# Fitting a helical minibinder to a cupin

A binder approaching this site has to cover greasy side chains on neighbouring β-strands while accommodating the polar and charged groups among them. Burying hydrocarbon is rewarding, but burying a charge without a partner is costly. The target is a cupin from an Actinomycetes bacterium, possibly one domain of a larger protein.

Target sequence: MEITTNKPWGREVLLYQGSGYAVKRIHLNESNQTSLHYHEVKHETILMLKGKLRIEIQESGKVASEIFLASGEHFCISPKIIHRMRSIGEDSIYFEAQTDHLDDVIRISDDFGRN

Starting binder, 92 residues: EDEFEELLEEMEDVDLSEEDNVIGMISMVMHAAFPAAGKDNGDEYFEEYSKAIKKGDIKKLLKLLKKFFPKPFDEIIKLLKILLKEVKIYVN

Computed backbone of the complex, before any changes:
Amino acid sequence: MEITTNKPWGREVLLYQGSGYAVKRIHLNESNQTSLHYHEVKHETILMLKGKLRIEIQESGKVASEIFLASGEHFCISPKIIHRMRSIGEDSIYFEAQTDHLDDVIRISDDFGRN
Amino acid sequence: EDEFEELLEEMEDVDLSEEDNVIGMISMVMHAAFPAAGKDNGDEYFEEYSKAIKKGDIKKLLKLLKKFFPKPFDEIIKLLKILLKEVKIYVN
Repeated sequence: MEITTNKPWGREVLLYQGSGYAVKRIHLNESNQTSLHYHEVKHETILMLKGKLRIEIQESGKVASEIFLASGEHFCISPKIIHRMRSIGEDSIYFEAQTDHLDDVIRISDDFGRN
Repeated sequence: EDEFEELLEEMEDVDLSEEDNVIGMISMVMHAAFPAAGKDNGDEYFEEYSKAIKKGDIKKLLKLLKKFFPKPFDEIIKLLKILLKEVKIYVN
């Protein structure tokens, strides 16, 4: 059963809740971005499906960087890595597979004031 | 078991334009679902996994999932069937 959670920047659709993991489809609206945040224990892997996705990344004690994901590319986000996703010019659709820590989010900065 | 054979049949219909996304979804499941199981780049199966990724050998990747994650295997196959349908909707 699909479960949709609306966000100010788009929506998340929970596709599967397995033994110790969950997989979502993320719809990130054109020119919107997620909060800048990290996780204490959650591991995430992103698989790009459609659109143009920018990922801002900062490891502790390192300079912030960015990458762009094209369809079919994946990127792994370890716990405590600060990150933010942003859609460029069109809606982004991607998968997000994560360890079963669905509420593990610590926001640093948020366009919508949820921090 | 029936779900696995159904997935293998569905994989025969994978278009060359979809192949990277299909390989990526299998990789995504392995990288995200099993860090809690202690799997990392130094594990024995990551060498076989890396070779299968480079060759685009989807059937080998699915066999590796069965070999190293037998307990959740049926759940993973059901997930991959869901994700394959999603890939076909959004990539094309």

Every structure and binding verdict here comes from computation, with no experimental measurement behind it.

The starting binder presents two helices. On helix 2, Met28 rests against the target's Thr45, Phe95 and Ala97, while Asn21 makes hydrogen bonds. On helix 5, Leu79, Leu83 and Val87 supply hydrophobic packing, and Glu86 and Tyr90 meet the target's Arg25. Each candidate carries mutations in the binder and is compared with the current lead, initially this starting design.

## Pro35→His/Val91→Leu

If this candidate were made, would it be expected to lose grip on the target? No, its predicted grip tightens, and it becomes the current lead.

Pro35 only grazes the target's Thr99, whereas histidine packs against the target's His43. Removing a proline may also steady helix 2. Leu91 holds the target's Leu49 more loosely than valine did, and binder Asn21 shifts a backbone hydrogen bond from target Met48 to Gly72. Histidine is the likelier contributor, though neither mutation is tested alone.

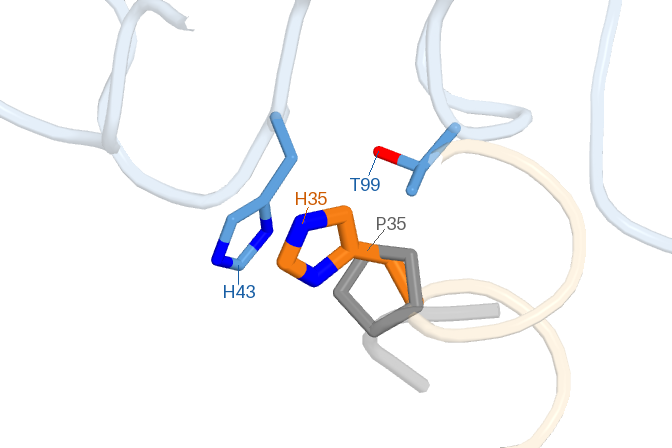
Pro35→His beside target His43 and Thr99, with the old side chain gray, the new one orange and the target's residues blue. Throughout, dashed lines are the polar contacts of just the one model drawn; the text counts only contacts that most of the models share.

## Asp20→Leu/Glu75→Ile/Tyr90→Asp

Can this candidate out-bind the current lead in the model? No, it falls far short.

No reliable bound arrangement emerges, so only the old contacts can guide us. Isoleucine cannot reproduce Glu75's hydrogen bonds to target Tyr16 and Ser19, and aspartate lacks the ring that Tyr90 lays against target Arg25, His27 and Ile93. Either loss could matter, while Asp20 had little contact to lose.

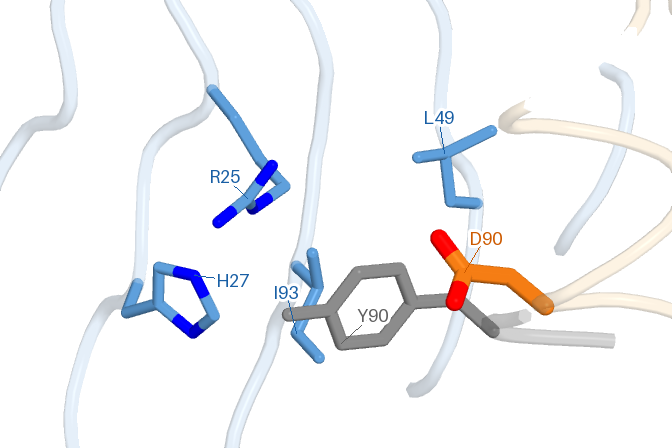
Tyr90→Asp with target Arg25, His27, Leu49 and Ile93.

## Asn21→Thr/Met25→Ala

Is this candidate predicted to bind better or worse than the current lead? Neither; it is about the same, and the lead stays.

Thr21 still packs against target Gly72 but gives up asparagine's hydrogen bonds to that residue and Ser71. Ala25, like methionine, merely brushes target Leu47. Those hydrogen bonds seem dispensable, perhaps because water can replace them.

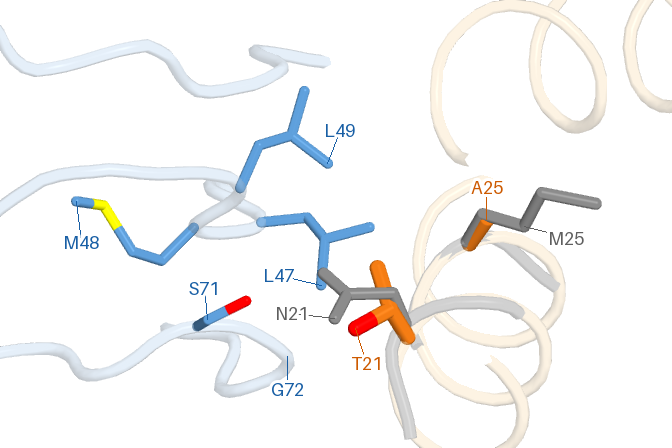
Asn21→Thr/Met25→Ala near target Leu47, Ser71 and Gly72.

## Ile23→Thr/Ser27→Thr/Asp40→Lys

Does this candidate lose predicted affinity? No, it gains, and all three mutations enter the lead.

Ser27 hardly reaches the target's His74, but threonine, with its extra methyl group, packs against it. Binder positions 23 and 40 make no lasting target contact before or after. The methyl is the visible explanation, although indirect effects of the other mutations remain possible.

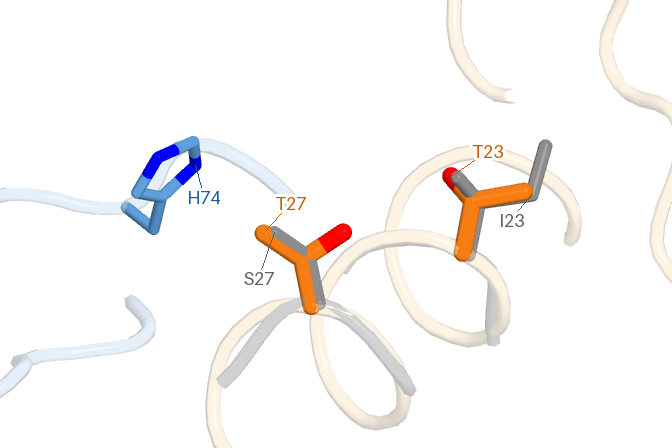
Ser27→Thr and Ile23→Thr, shown with target His74.

## Leu79→Phe/Glu86→Tyr/Tyr90→Trp

What is the predicted effect of these mutations on binding? Strongly negative.

The model cannot place this binder with confidence. Leu79 had fitted against target Tyr16, Tyr21 and Val23, while Glu86 formed a salt bridge with target Arg25, which Tyr90 also hydrogen-bonded. Larger aromatics at all three positions may crowd helix 5 off the surface, and tyrosine cannot replace the glutamate's charge.

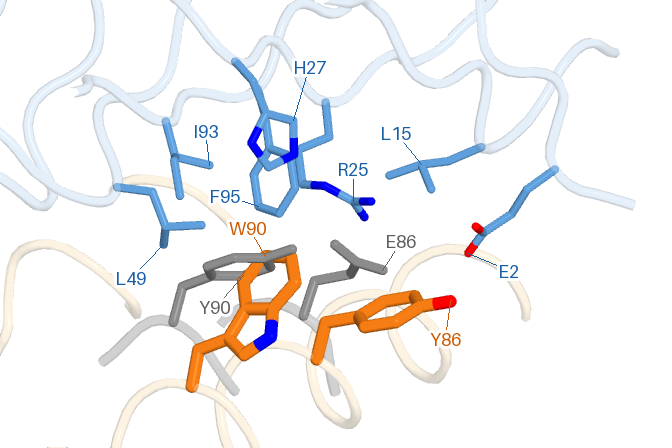
Tyr90→Trp and Glu86→Tyr laid onto the earlier design's pose, near target Arg25, His27, Ile93 and Phe95.

## Met28→Lys/Leu91→His

Would this candidate's modelled grip loosen? Yes, severely.

No trustworthy pose is found. Lysine is about as long as methionine, but it would carry a charge into the largely nonpolar patch of target Thr45, Phe95 and Ala97. That is a more plausible culprit than replacing the lightly engaged Leu91.

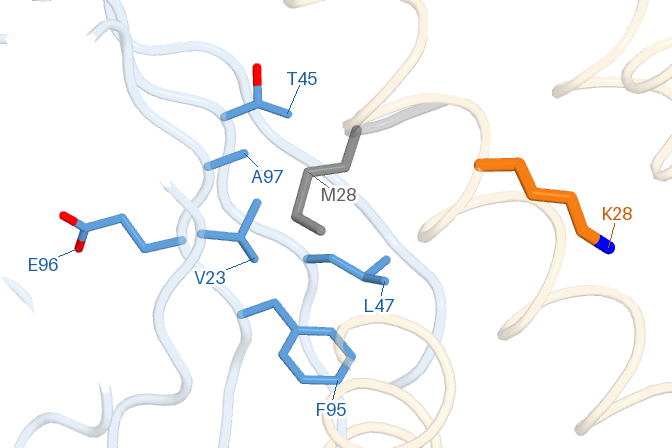
Met28→Lys laid onto the earlier design's pose, among target Thr45, Leu47, Phe95 and Ala97.

## Asp20→Lys/Lys60→Gly/Ile89→Tyr

Can this candidate beat the current lead's predicted binding? Yes, it can, and it takes over as lead.

Asp20 only skims target Gly72. Lysine packs against that glycine and forms a salt bridge with target Glu73, so an acid near an acid gives way to a complementary pair. Binder positions 60 and 89 have no steady target contact either way, making the charge reversal the likely, though unisolated, cause.

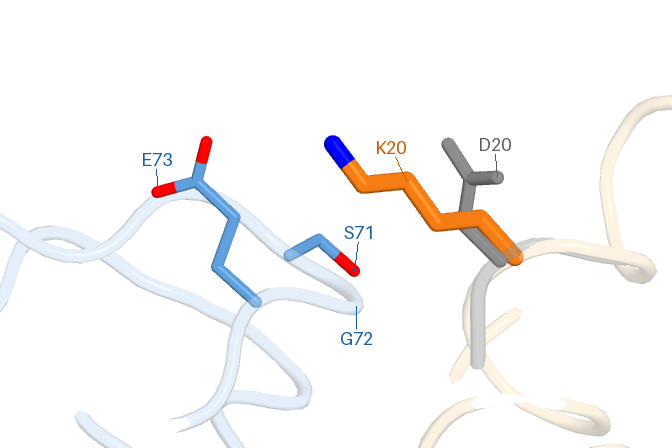
Asp20→Lys beside target Ser71, Gly72 and Glu73.

## Met25→Ala/Ala33→Val

Should we expect better or worse binding from this candidate? Neither; it is predicted to match the current lead, which stays.

Val33 packs against target Tyr21, which alanine scarcely touched, and Ala25 keeps a faint contact with target Leu47. Binder Glu75 gains hydrogen bonds, but Leu79 slips off target Tyr21 and Val87 off target Phe95. The gains and losses may simply cancel.

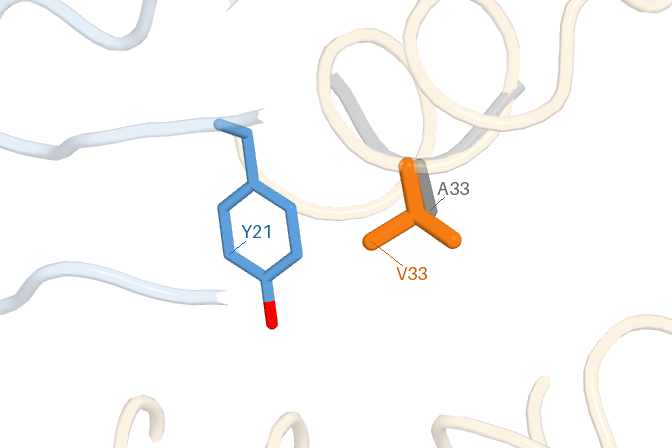
Ala33→Val next to target Tyr21.

## Glu3→Ala/Ala33→Val/Leu79→Thr

Does this candidate give up affinity in the prediction? No, affinity is preserved, but a tie leaves the lead unchanged.

Thr79 keeps leucine's packing partners and adds a hydrogen bond to target Tyr21. Val33 also packs on that tyrosine, while binder Ala32 and Ala36 lose contact with it. Position 3 lies away from the interface. Again, contacts seem to be redistributed without net benefit.

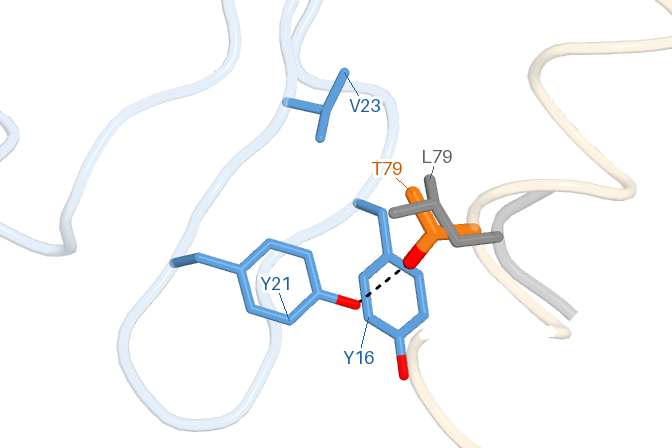
Leu79→Thr among target Tyr16, Tyr21 and Val23.

## Gly24→Val/Met25→Trp/Tyr90→Lys

How do these mutations affect computed binding? Very negatively.

The prediction settles on no dependable complex. Gly24 lies close to target Leu47 and Gly72, and enlarging both it and Met25 could prop helix 2 away. Lys90 would also replace an aromatic ring with a positive charge beside target Arg25. These suspects cannot be separated.

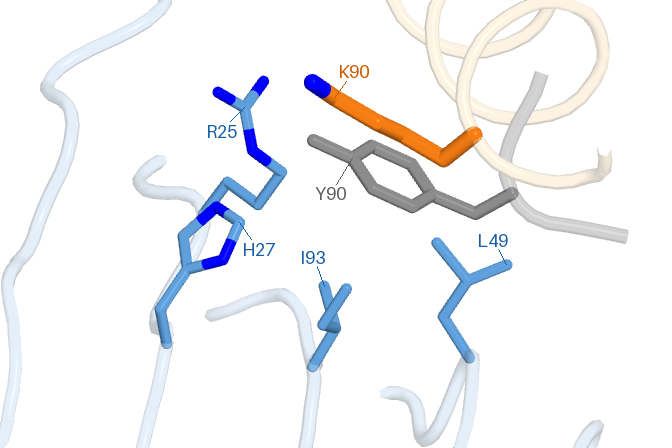
Tyr90→Lys with target Arg25, His27, Leu49 and Ile93.

## Lys20→Phe/His31→Leu/Ala32→Phe

Would this candidate be expected to hold the target less firmly? Yes, much less firmly.

Phe20 packs on target Leu47, Leu49 and Gly72 but forfeits the salt bridge to Glu73. Leu31 only grazes target Cys76, where histidine packed, and Phe32 meets target Ala97 and Gln98 instead of Tyr21. Binder Asn21 also loses its hydrogen bonds. The added hydrophobic contact apparently cannot repay the disturbance along helix 2.

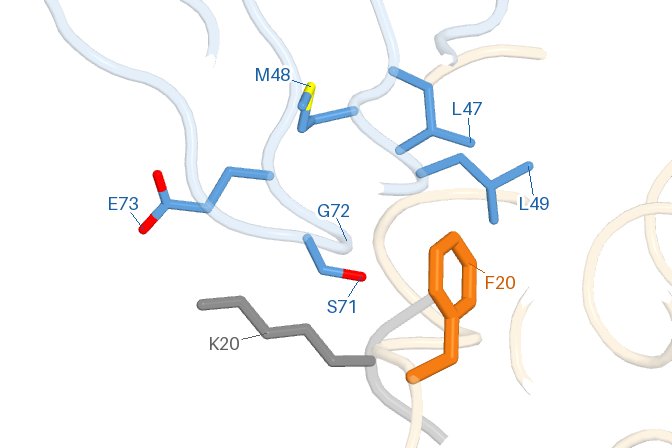
Lys20→Phe near target Leu47, Leu49, Gly72 and Glu73.

## His35→Tyr/Ala36→Leu/Glu75→Ser

Can this candidate outdo the current lead in predicted binding? No, it falls short.

Tyr35 retains target His43 and adds Thr99, while Leu36 keeps alanine's partners, target Gly20 and Tyr21. Ser75, however, loses glutamate's hydrogen bonds to target Tyr16 and Ser19. A side chain too short to reach them is the clearest explanation, though the bulkier replacements may contribute.

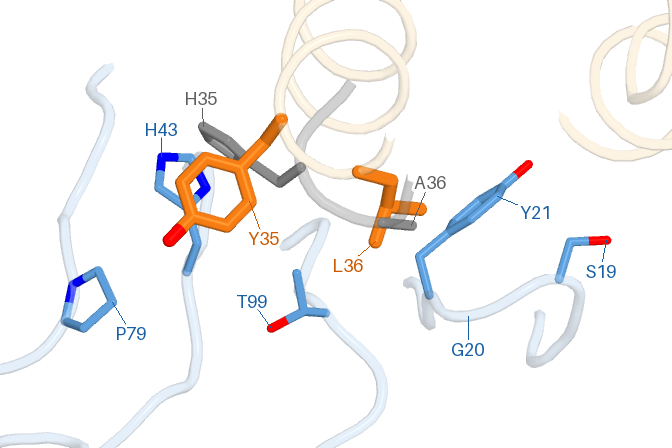
Ala36→Leu and His35→Tyr near target Gly20, Tyr21, His43 and Thr99.

## Ala37→Asn/Leu79→Thr

Does the model expect this candidate to bind better or worse? Neither; it comes out level and is not carried forward.

Position 37 makes no steady target contact. Thr79 again hydrogen-bonds to target Tyr21, although this time it packs only against Tyr16. The repeated tie suggests that a hydrogen bond can compensate for some of leucine's hydrophobic bulk.

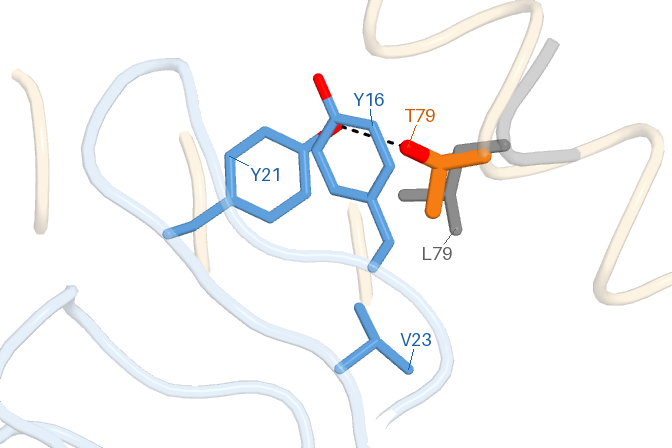
Leu79→Thr with target Tyr16, Tyr21 and Val23.

## Asn21→Thr/Ile53→Glu

Is predicted affinity lost in this candidate? No, it holds steady, and the lead is retained.

Thr21 once more keeps the packing on target Gly72 without asparagine's hydrogen bonds. Glu53, on helix 3, makes only a glancing contact with target His74. The result strengthens the inference that those bonds are optional.

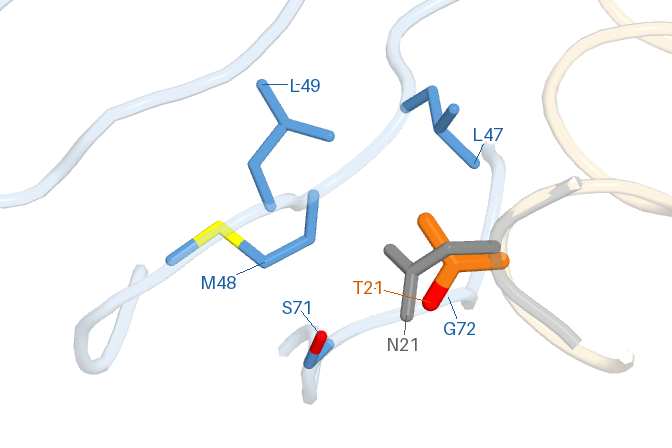
Asn21→Thr near target Ser71 and Gly72.

## Ala36→Lys/Leu79→Ala

What is the predicted effect on binding? Negative.

Lys36 keeps target Gly20 but loses Tyr21, and Ala79 keeps target Tyr16 but loses Tyr21 and Val23. Binder Ala32 leaves the target's Tyr21 too. Unlike threonine, alanine at 79 offers no hydrogen bond in return, so neglect of that tyrosine may explain the decline.

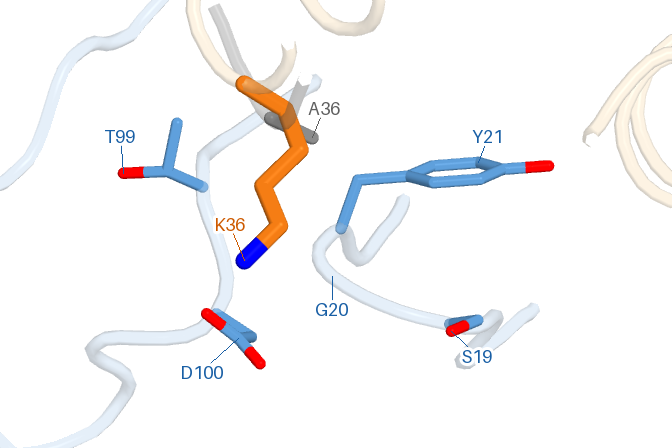
Ala36→Lys near target Ser19, Gly20, Tyr21 and Thr99.

## Met28→His/Ala33→Trp/Tyr90→Asn

If made, would this candidate lose grip, according to the model? Yes, its grip would loosen greatly.

His28 touches more of the target than methionine did and hydrogen-bonds to the backbone of target Thr45 and Ala97. Trp33 packs on target Ser19 and Tyr21. Yet Asn90 barely reaches target Arg25, abandoning His27 and Ile93, and binder Lys20 loses its salt bridge. Those losses, or the cost of burying a polar ring, may outweigh the new contacts.

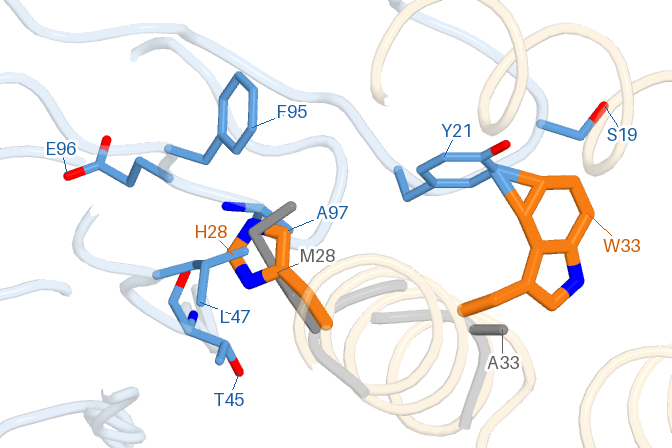
Met28→His and Ala33→Trp with target Ser19, Tyr21, Thr45, Phe95 and Ala97.

## Gly24→Ala/Glu75→Leu

Can this candidate bind more tightly than the current lead in the prediction? No, it trails by a wide margin.

Ala24 packs against target Leu47, which glycine only brushed. Leu75 loses the hydrogen bonds to target Tyr16 and Ser19 and hardly touches the tyrosine. This fits the earlier hints that position 75 needs a long polar side chain, although even a methyl at 24 might wedge the surfaces apart.

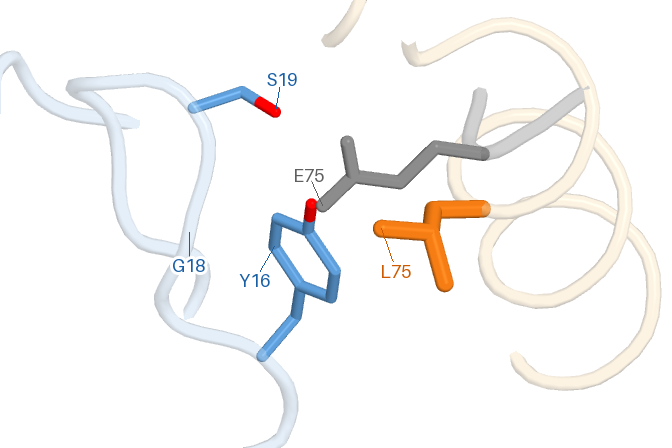
Glu75→Leu beside target Tyr16, Gly18 and Ser19.

## Met25→Val/Met28→Tyr

Would this candidate's computed binding be better or worse than the lead's? Far worse.

Val25 remains barely in touch with target Leu47. Tyr28 spreads across the central patch and hydrogen-bonds to the backbone of target Glu96 and Ala97, but binder Lys20 loses its salt bridge and Asn21 its bond to target Ser71. A rigid ring may displace the helix where flexible methionine fits. Valine, a poor helix former, could add to the cost.

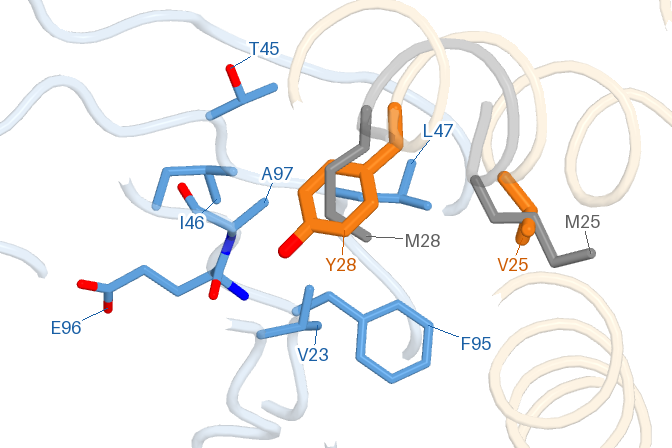
Met28→Tyr and Met25→Val near target Thr45, Leu47, Phe95, Glu96 and Ala97.

## Gly24→Asp/Ala36→Lys/Leu79→Lys

Does this candidate lose modelled affinity? Yes, a great deal.

No convincing docked structure results. Asp24 would put a charge beside target Leu47, and Lys79 another among target Tyr16, Tyr21 and Val23. Lys36 has already appeared in a weaker candidate. Burying unpaired charges is a plausible cause, but no single mutation can be blamed.

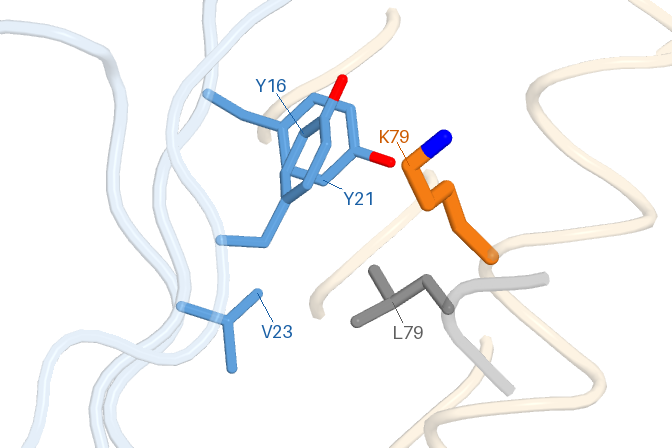
Leu79→Lys among target Tyr16, Tyr21 and Val23.

## What this target wants

The best design is the lead established by Asp20→Lys/Lys60→Gly/Ile89→Tyr, which also carries Pro35→His/Val91→Leu and Ile23→Thr/Ser27→Thr/Asp40→Lys. Its interface is modelled with confidence, and its predicted binding is far better than the starting design's.

Final binder: EDEFEELLEEMEDVDLSEEKNVTGMITMVMHAAFHAAGKKNGDEYFEEYSKAIKKGDIKGLLKLLKKFFPKPFDEIIKLLKILLKEVKYYLN

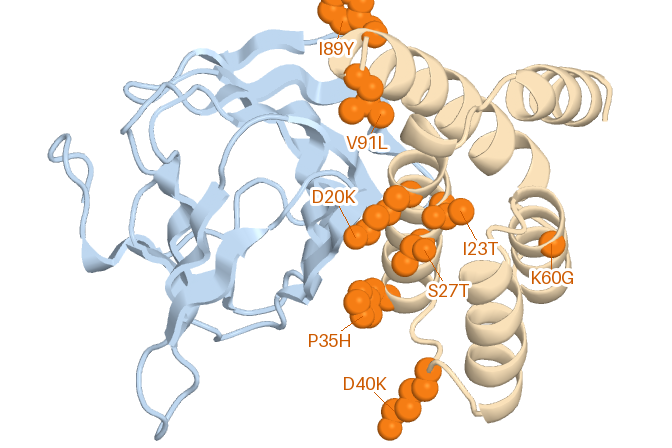
The final complex, with the target pale blue, the binder pale orange and side chains that differ from the start as orange spheres.

The predictions favor a snug nonpolar centre with well-matched polar residues around it. On helix 2, that means flexible Met28 against target Thr45, Phe95 and Ala97, Lys20 paired with target Glu73, Thr27 on target His74, and histidines at 31 and 35 on target Cys76 and His43. Small residues remain at binder positions 24, 32 and 36.

On helix 5, the favored design keeps Glu75 hydrogen-bonded to target Tyr16 and Ser19, leucine at 79 against target Tyr16 and Tyr21, and Leu83 and Val87 on target Phe95. Glu86 supplies a counter-charge for target Arg25, and Tyr90 offers that arginine both a ring and a hydrogen bond. Threonine at 21 or 79, alanine at 25 and valine at 33 appear tolerated without benefit.

Because the mutations came in groups, the warnings are inferences. The predictions disfavor charges at binder positions 24, 28 and 79, rings at 28, any enlargement of Gly24, and replacement of Glu75 or Tyr90. They favor modest additions that complement a nearby target residue while leaving the existing fit intact.